# Fitting a minibinder to a helical face of TrkA

A binder to this site on TrkA, the bacterial Trk system potassium uptake protein, has to cover exposed methionine, valine and isoleucine side chains while accommodating the polar and acidic groups around them. Burying the former is favorable, but taking water from the latter is costly unless they find new partners.

Target sequence: MKKNNMEYIIVVGCGRTGSHLANLLSKAGKSVVIIDKEEKKFQKLSEEFSGFMLEADAIEIDVLEQAKIAKADVLITAAADDSTNMMIAQVATKIYEVPLVLARVIDPAEIPVYEALEIQIISPTILSAQLLYELIVGKHKEEK

Starting 77-residue minibinder: GIRVKALAFLKIDKDGNEEFKVYVRATDADGEDLEGAEVQVEARIVSPTTAEVNVRVRLDGKIEDFTLRIPLKVYRQ

This is the structural model for those sequences.
């Protein structure tokens, strides 16, 4: 798959992660559909956000088809719970064969489950802890 | 020919409420949507680990039936 042609992107969840990502992708000129059950969550989007906001439950297949998931280059699932993220990621990968599917992990204890399902993940908890650790250990080393 | 893909999930919340979700897609051999097709799906849980999915595809006046026995993926909140 050629990742440098990632032009149509579906973002599931307009919480802190999803909204920030959607704003960045829109600013980069990507076509973005962002899906959230709660219309008020779209207030987190920049006034310059140029994508499409879909107020709906992404667990429903007709919602995913309304978002044209079969045409998506990328789907990122950043919903509020891991089971939803796992289900949508599997549907995107196995049913619709979306070339790049990424999941935001909420509970790091679920990482082995995501890995067993061969879902590519980002864990904000692990990433932030690793960075904090490096700042503590790296700063101490540098000061010696 | 017609290709059928399916996934079956059982989501169980903290109160023990169950939501059975089935996702089905029928495509041509190249993976493209079937223009003008009608797809009917009936699914049931047949064991703690297995769902049966019956798919009927109507296209150009012809009917094709598919019976799939697939894993039931259980997720607890």

All structures and binding outcomes here were computed, with none measured experimentally. Each round was compared with the parent sequence, the best design up to that point, and its changes were discarded unless noted.

## The aspartate edge and neighboring strands

The first round, K11->T in the binder's first strand, left computed binding about level. Lysine had hydrogen-bonded to target T84 and rested against M87. Threonine kept only the methionine contact, suggesting that this hydrogen bond contributed little on its own.

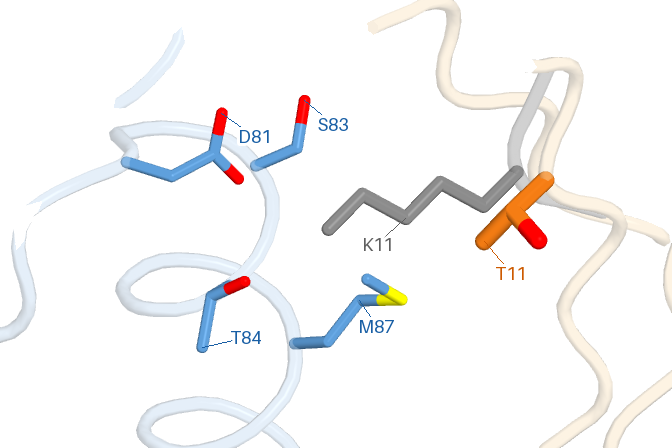
K11->T near target D81, S83, T84 and M87, with the old side chain gray, the new one orange and target residues blue. In every panel, a dashed line is a polar contact in that particular model; the text counts only contacts that most of the models share.

K11->N with R25->W was predicted to be severely damaging. Binder K11 had reached target T84 and M87, and R25 had lain against target I95 and Y96. The variant could not be placed reliably, so there were no new contacts to interpret.

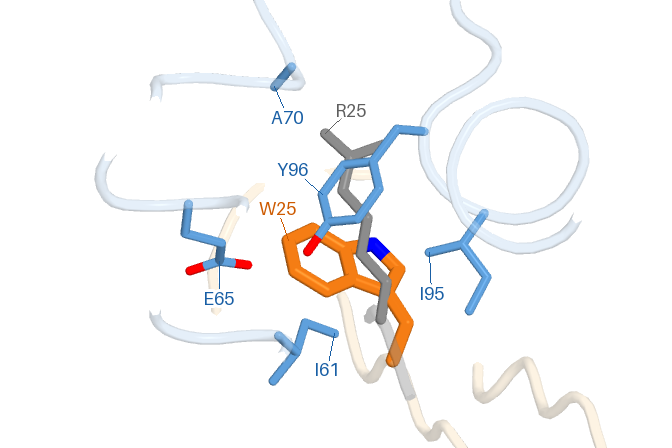
R25->W near target I61, I95 and Y96.

With K11->R and Y75->F, computed binding went up, and both changes entered the parent sequence. Arginine, longer than lysine and able to donate more hydrogen bonds, kept the contacts with target T84 and M87, touched S83 and formed a salt bridge with D81. Phenylalanine gave up tyrosine's hydrogen bond to target Q90 but stayed against S83, M86 and M87 and reached L117. Either change could have supplied the gain.

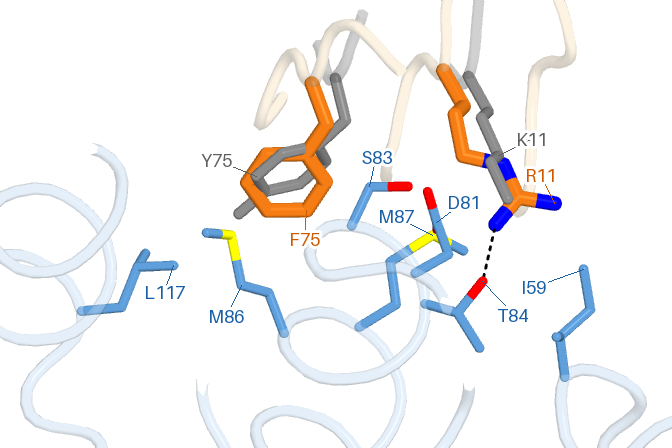
Y75->F and K11->R among target D81, T84, M86, M87 and L117.

F9->Y with K21->N was predicted to weaken binding. Tyrosine retained target M87 but lost Q90, while the short asparagine lost target I59 and the salt bridge to E60. An extra hydroxyl may suit this largely nonpolar surface poorly, though the effects were not separated.

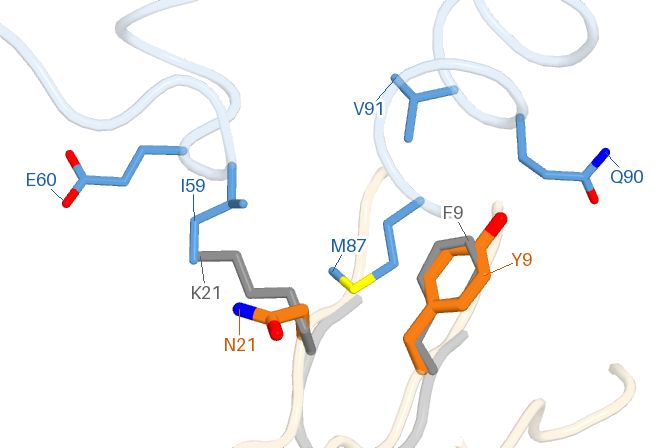
F9->Y and K21->N beside target I59, E60, M87 and Q90.

Computed binding fell sharply with R11->A and R25->K. Lysine preserved arginine's contacts with target I95 and Y96, whereas alanine abandoned target D81, S83 and T84 and only grazed M87. That made position 11 the likelier cause.

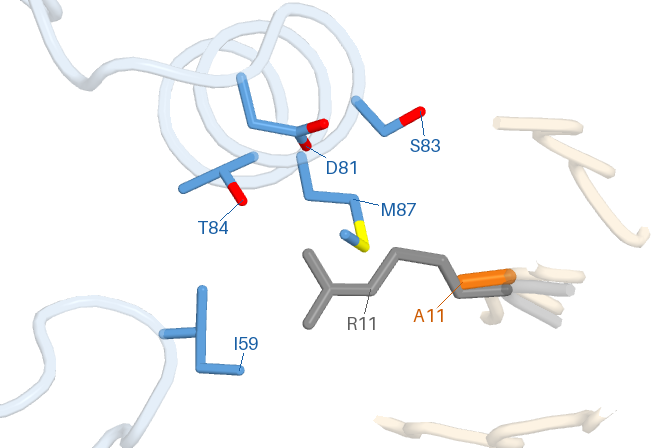
R11->A facing target D81, S83, T84 and M87.

The variant carrying K21->Y and Y23->F was predicted to bind far more weakly. The parent's salt bridge from K21 to target E60 disappeared, as did the hydrogen bond from Y23 to the target's I59 backbone. The binder settled in a different orientation, with both rings against target K94 and I95, so this was more than a local adjustment.

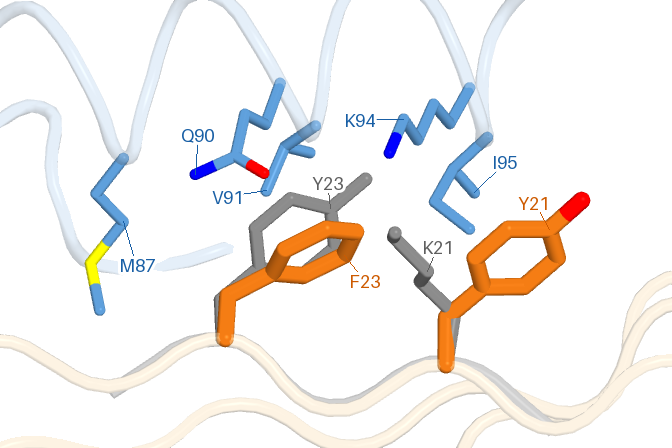
Y23->F and K21->Y near target M87, V91, K94 and I95, with the old binder overlaid on the new pose.

## Outer loops and the methionine patch

G36->N with D60->G was predicted to be tolerated, with no clear gain. Neither binder loop position touched the target consistently before or afterward, which probably explains the indifference.

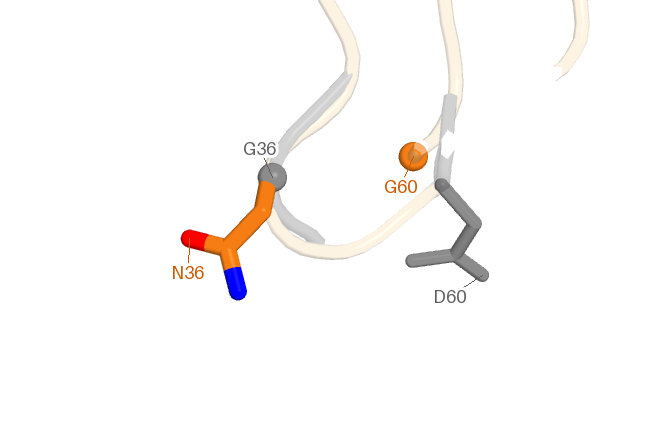
G36->N and D60->G, with no target residue close enough to draw.

F75->K sent computed binding down. The ring had covered target S83, M86, M87 and L117, but lysine touched only M86. A flexible, charged chain was presumably a poor substitute for a broad aromatic face against methionine.

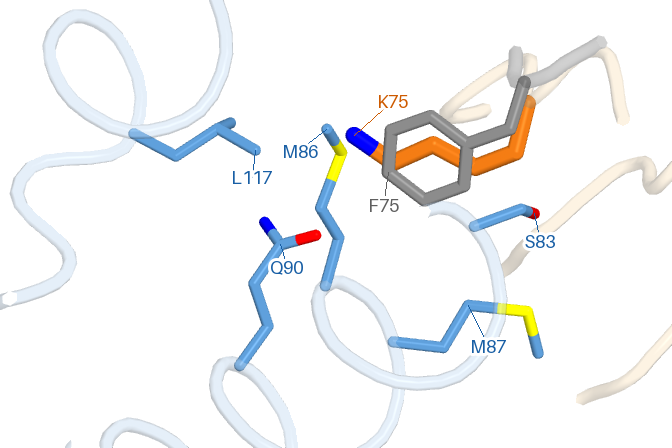
F75->K beside target S83, M86, M87 and L117.

## The central helix and its rim

L7->H with Q77->R was predicted to weaken binding greatly. Leucine had nestled among target Q90, V91, K94 and I95, while glutamine had merely brushed D81 and S83. In a different binding pose, histidine met target I61, M87 and the I59 backbone, and arginine paired with E97. These new polar bonds apparently did not compensate for leaving the original arrangement.

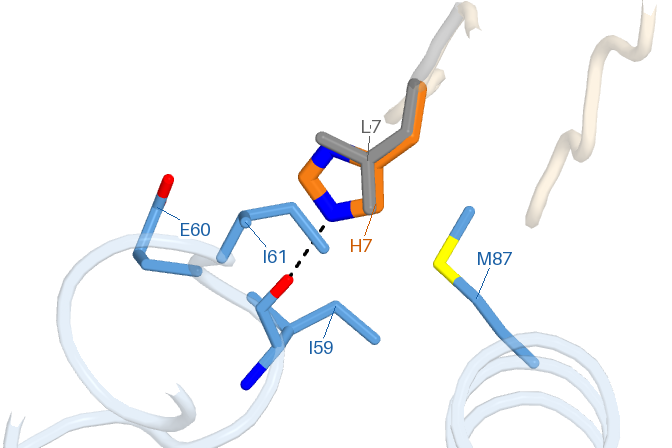
L7->H near target I59, I61 and M87, with the old binder overlaid on the new pose.

On its own, R11->W caused a large drop in computed binding. Tryptophan still touched target S83, T84 and M87, but lost the D81 salt bridge and the T84 hydrogen bond. Bulk therefore seemed unable to replace arginine's polar interactions.

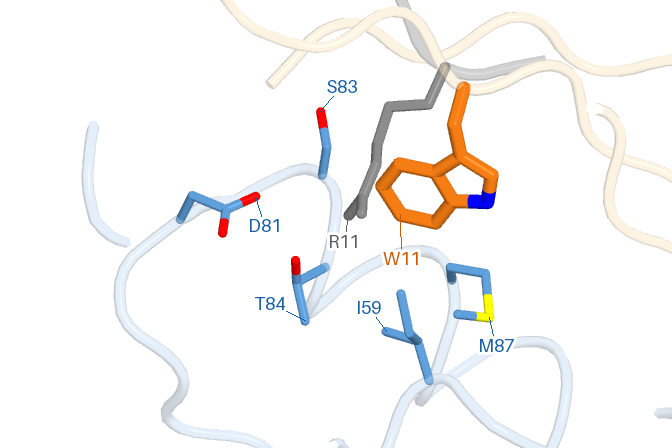
R11->W against target D81, S83, T84 and M87.

L7->T together with K73->W was predicted to be highly damaging. Tryptophan touched target L117, just as lysine had. The smaller, more polar threonine kept only target I95 from leucine's contacts, leaving Q90, V91 and K94. Lost hydrophobic coverage was a plausible cause, although tryptophan may have contributed.

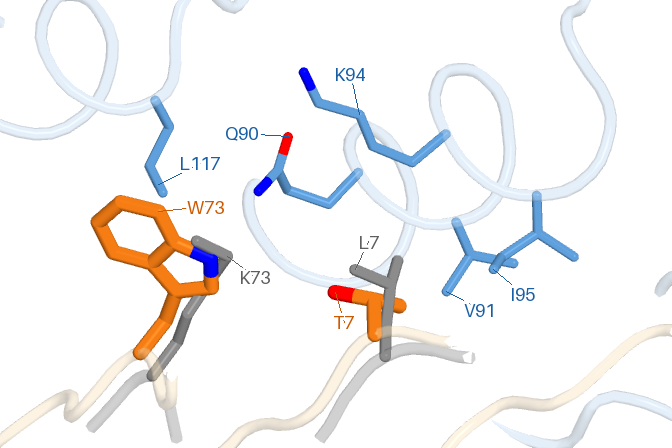
L7->T and K73->W near target V91, K94, I95 and L117.

Computed binding also went down steeply for K5->I with R11->S. Isoleucine stayed against target I95 but could not reproduce lysine's salt bridge to E97. Serine lost target D81, S83 and T84 and scarcely reached M87. Two charge pairs thus vanished together.

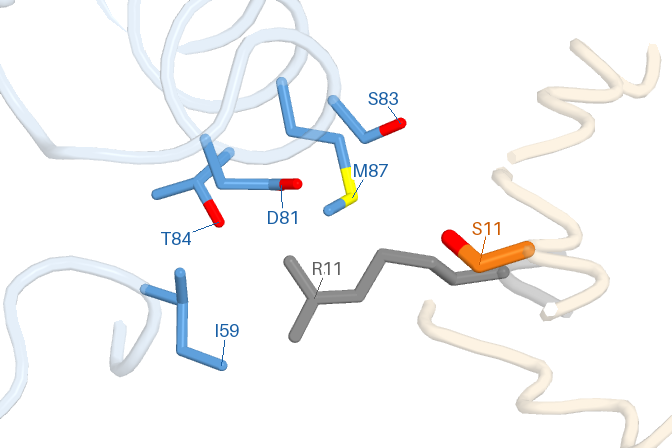
R11->S near target D81, S83, T84 and M87.

Combining F9->Y with R11->S was predicted to give much weaker binding. Tyrosine again lost target Q90, serine again fell short of D81 and T84, and binder K21 and Y23 came away from target M87. Position 11 needed careful reading: threonine had been an acceptable replacement for lysine in the starting design, so the penalty may reflect losing what arginine had added.

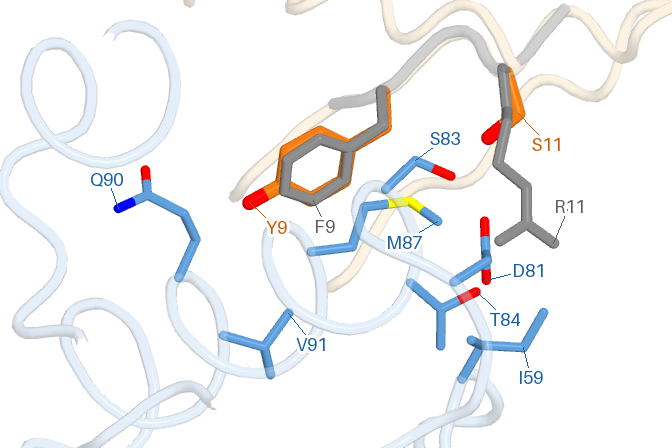
R11->S and F9->Y near target D81, T84, M87 and Q90.

## The isoleucine cluster

K21->H with Y23->P was predicted to be advantageous, and the pair became part of the parent sequence. Histidine kept target I59 while giving up M87 and the E60 salt bridge. Proline lost tyrosine's contacts with target I59 and M87, including the backbone hydrogen bond, but held I61 and V91 and added I95. Binder F9 also gained target V91. A compact, rigid proline may have seated the loop better on these branched side chains, though neither change was tried alone.

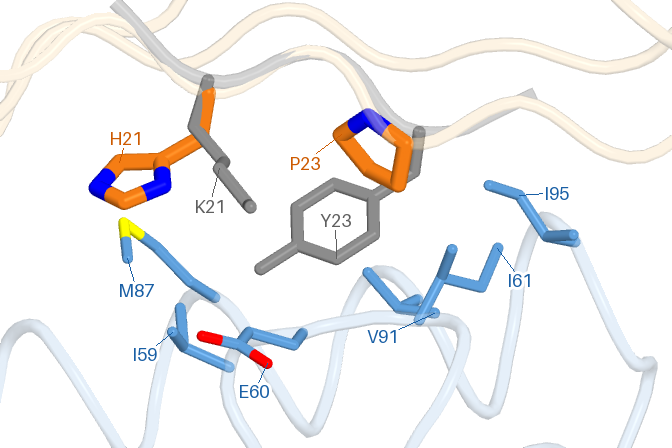
Y23->P and K21->H among target I59, E60, I61, V91 and I95.

## The glutamine and the glutamate flank

For K5->E with K73->R, computed binding went down. Arginine made a hydrogen bond to target Q90, which lysine had only skimmed. Glutamate, however, lost the salt bridge to target E97 and made only glancing contact with K94 and I95. Placing an acid near E97 was probably unfavorable.

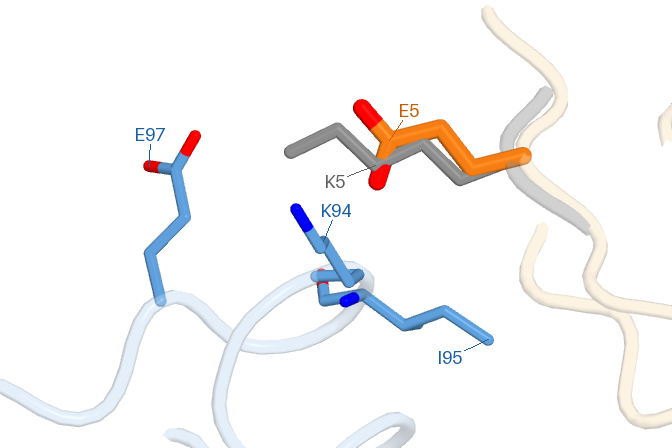
K5->E beside target K94, I95 and E97.

The single change K73->Q was predicted to strengthen binding and was carried forward. Lysine's faint contacts with target Q90 and L117 gave way to a hydrogen bond with Q90, although binder F75 lost target L117. Two neutral amides can pair without the cost of partly burying a charge, which may explain the benefit.

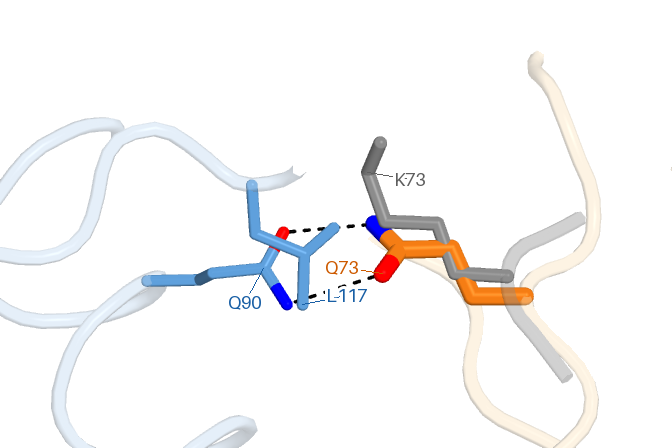
K73->Q beside target Q90 and L117.

Restoring both lysines, R11->K and Q73->K, was predicted to weaken binding. K11 kept the bonds to target D81 and T84 but lacked the hydrogen bond that arginine now made to S83. K73 still bonded to target Q90, so that bond alone seemed insufficient to explain glutamine's advantage.

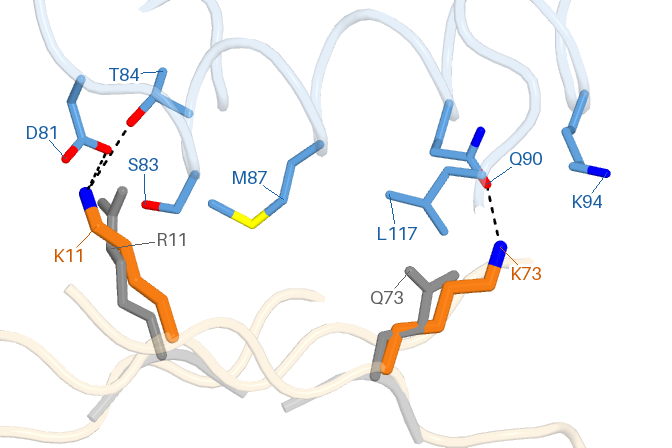
R11->K and Q73->K near target D81, S83, T84 and Q90.

## Along the first strand

With F9->L, the design was predicted to bind more weakly. Phenylalanine had spanned target M87, Q90 and V91, whereas leucine reached only M87. Binder R11 also lost its bonds to target D81 and S83, suggesting that the ring helped position its neighbor.

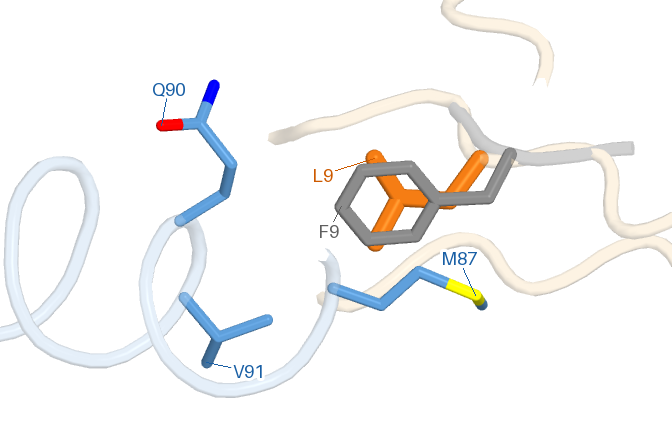
F9->L against target M87, Q90 and V91.

K5->Q with A6->V lowered computed binding substantially. Glutamine kept target I95 and traded the E97 salt bridge for a hydrogen bond to the K94 backbone. Valine lost alanine's marginal contact with target I95. The missing charge pair fitted the other results at position 5, but each of those also involved a second change.

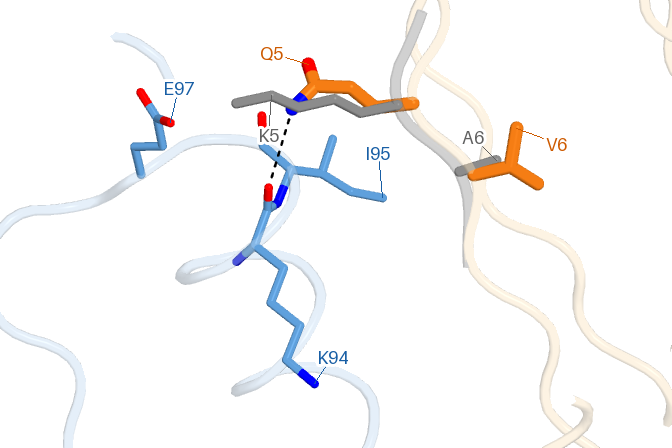
K5->Q and A6->V near target K94, I95 and E97.

## What the site asks of a binder

The best design combined K11->R, K21->H, Y23->P, K73->Q and Y75->F. It had a confidently modelled interface and was predicted to bind much more tightly than the starting design.

Final sequence: GIRVKALAFLRIDKDGNEEFHVPVRATDADGEDLEGAEVQVEARIVSPTTAEVNVRVRLDGKIEDFTLRIPLQVFRQ

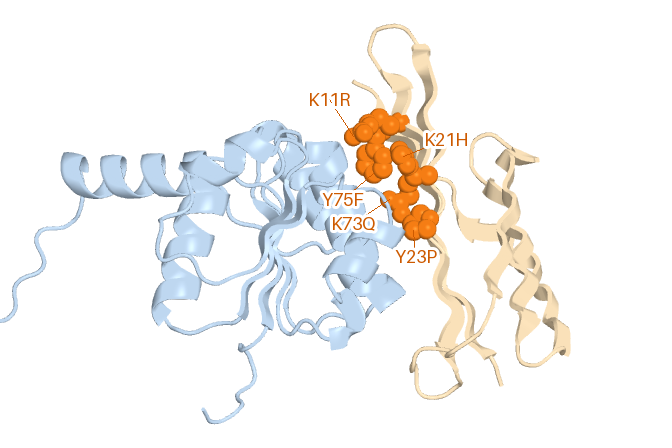
The final complex, with the target pale blue, the binder pale orange and side chains that differ from the start as orange spheres.

The predictions favored a nonpolar center: binder L7 against target V91 and I95, F9 across target M87, Q90 and V91, and F75 over target M86 and M87. Binder P23, introduced alongside H21, extended that coverage to target I61, and R25 lay along target I95 and Y96.

Around the edge, they favored long cationic side chains facing acids, with binder R11 at target D81 and, less certainly, K5 at target E97. Opposite target Q90, they preferred neutral glutamine to lysine at binder position 73. They argued against shrinking the side chains at binder positions 7 and 9 or making them more polar, putting lysine at 75, replacing R11 with a small or aromatic residue, and removing the positive charge at 5.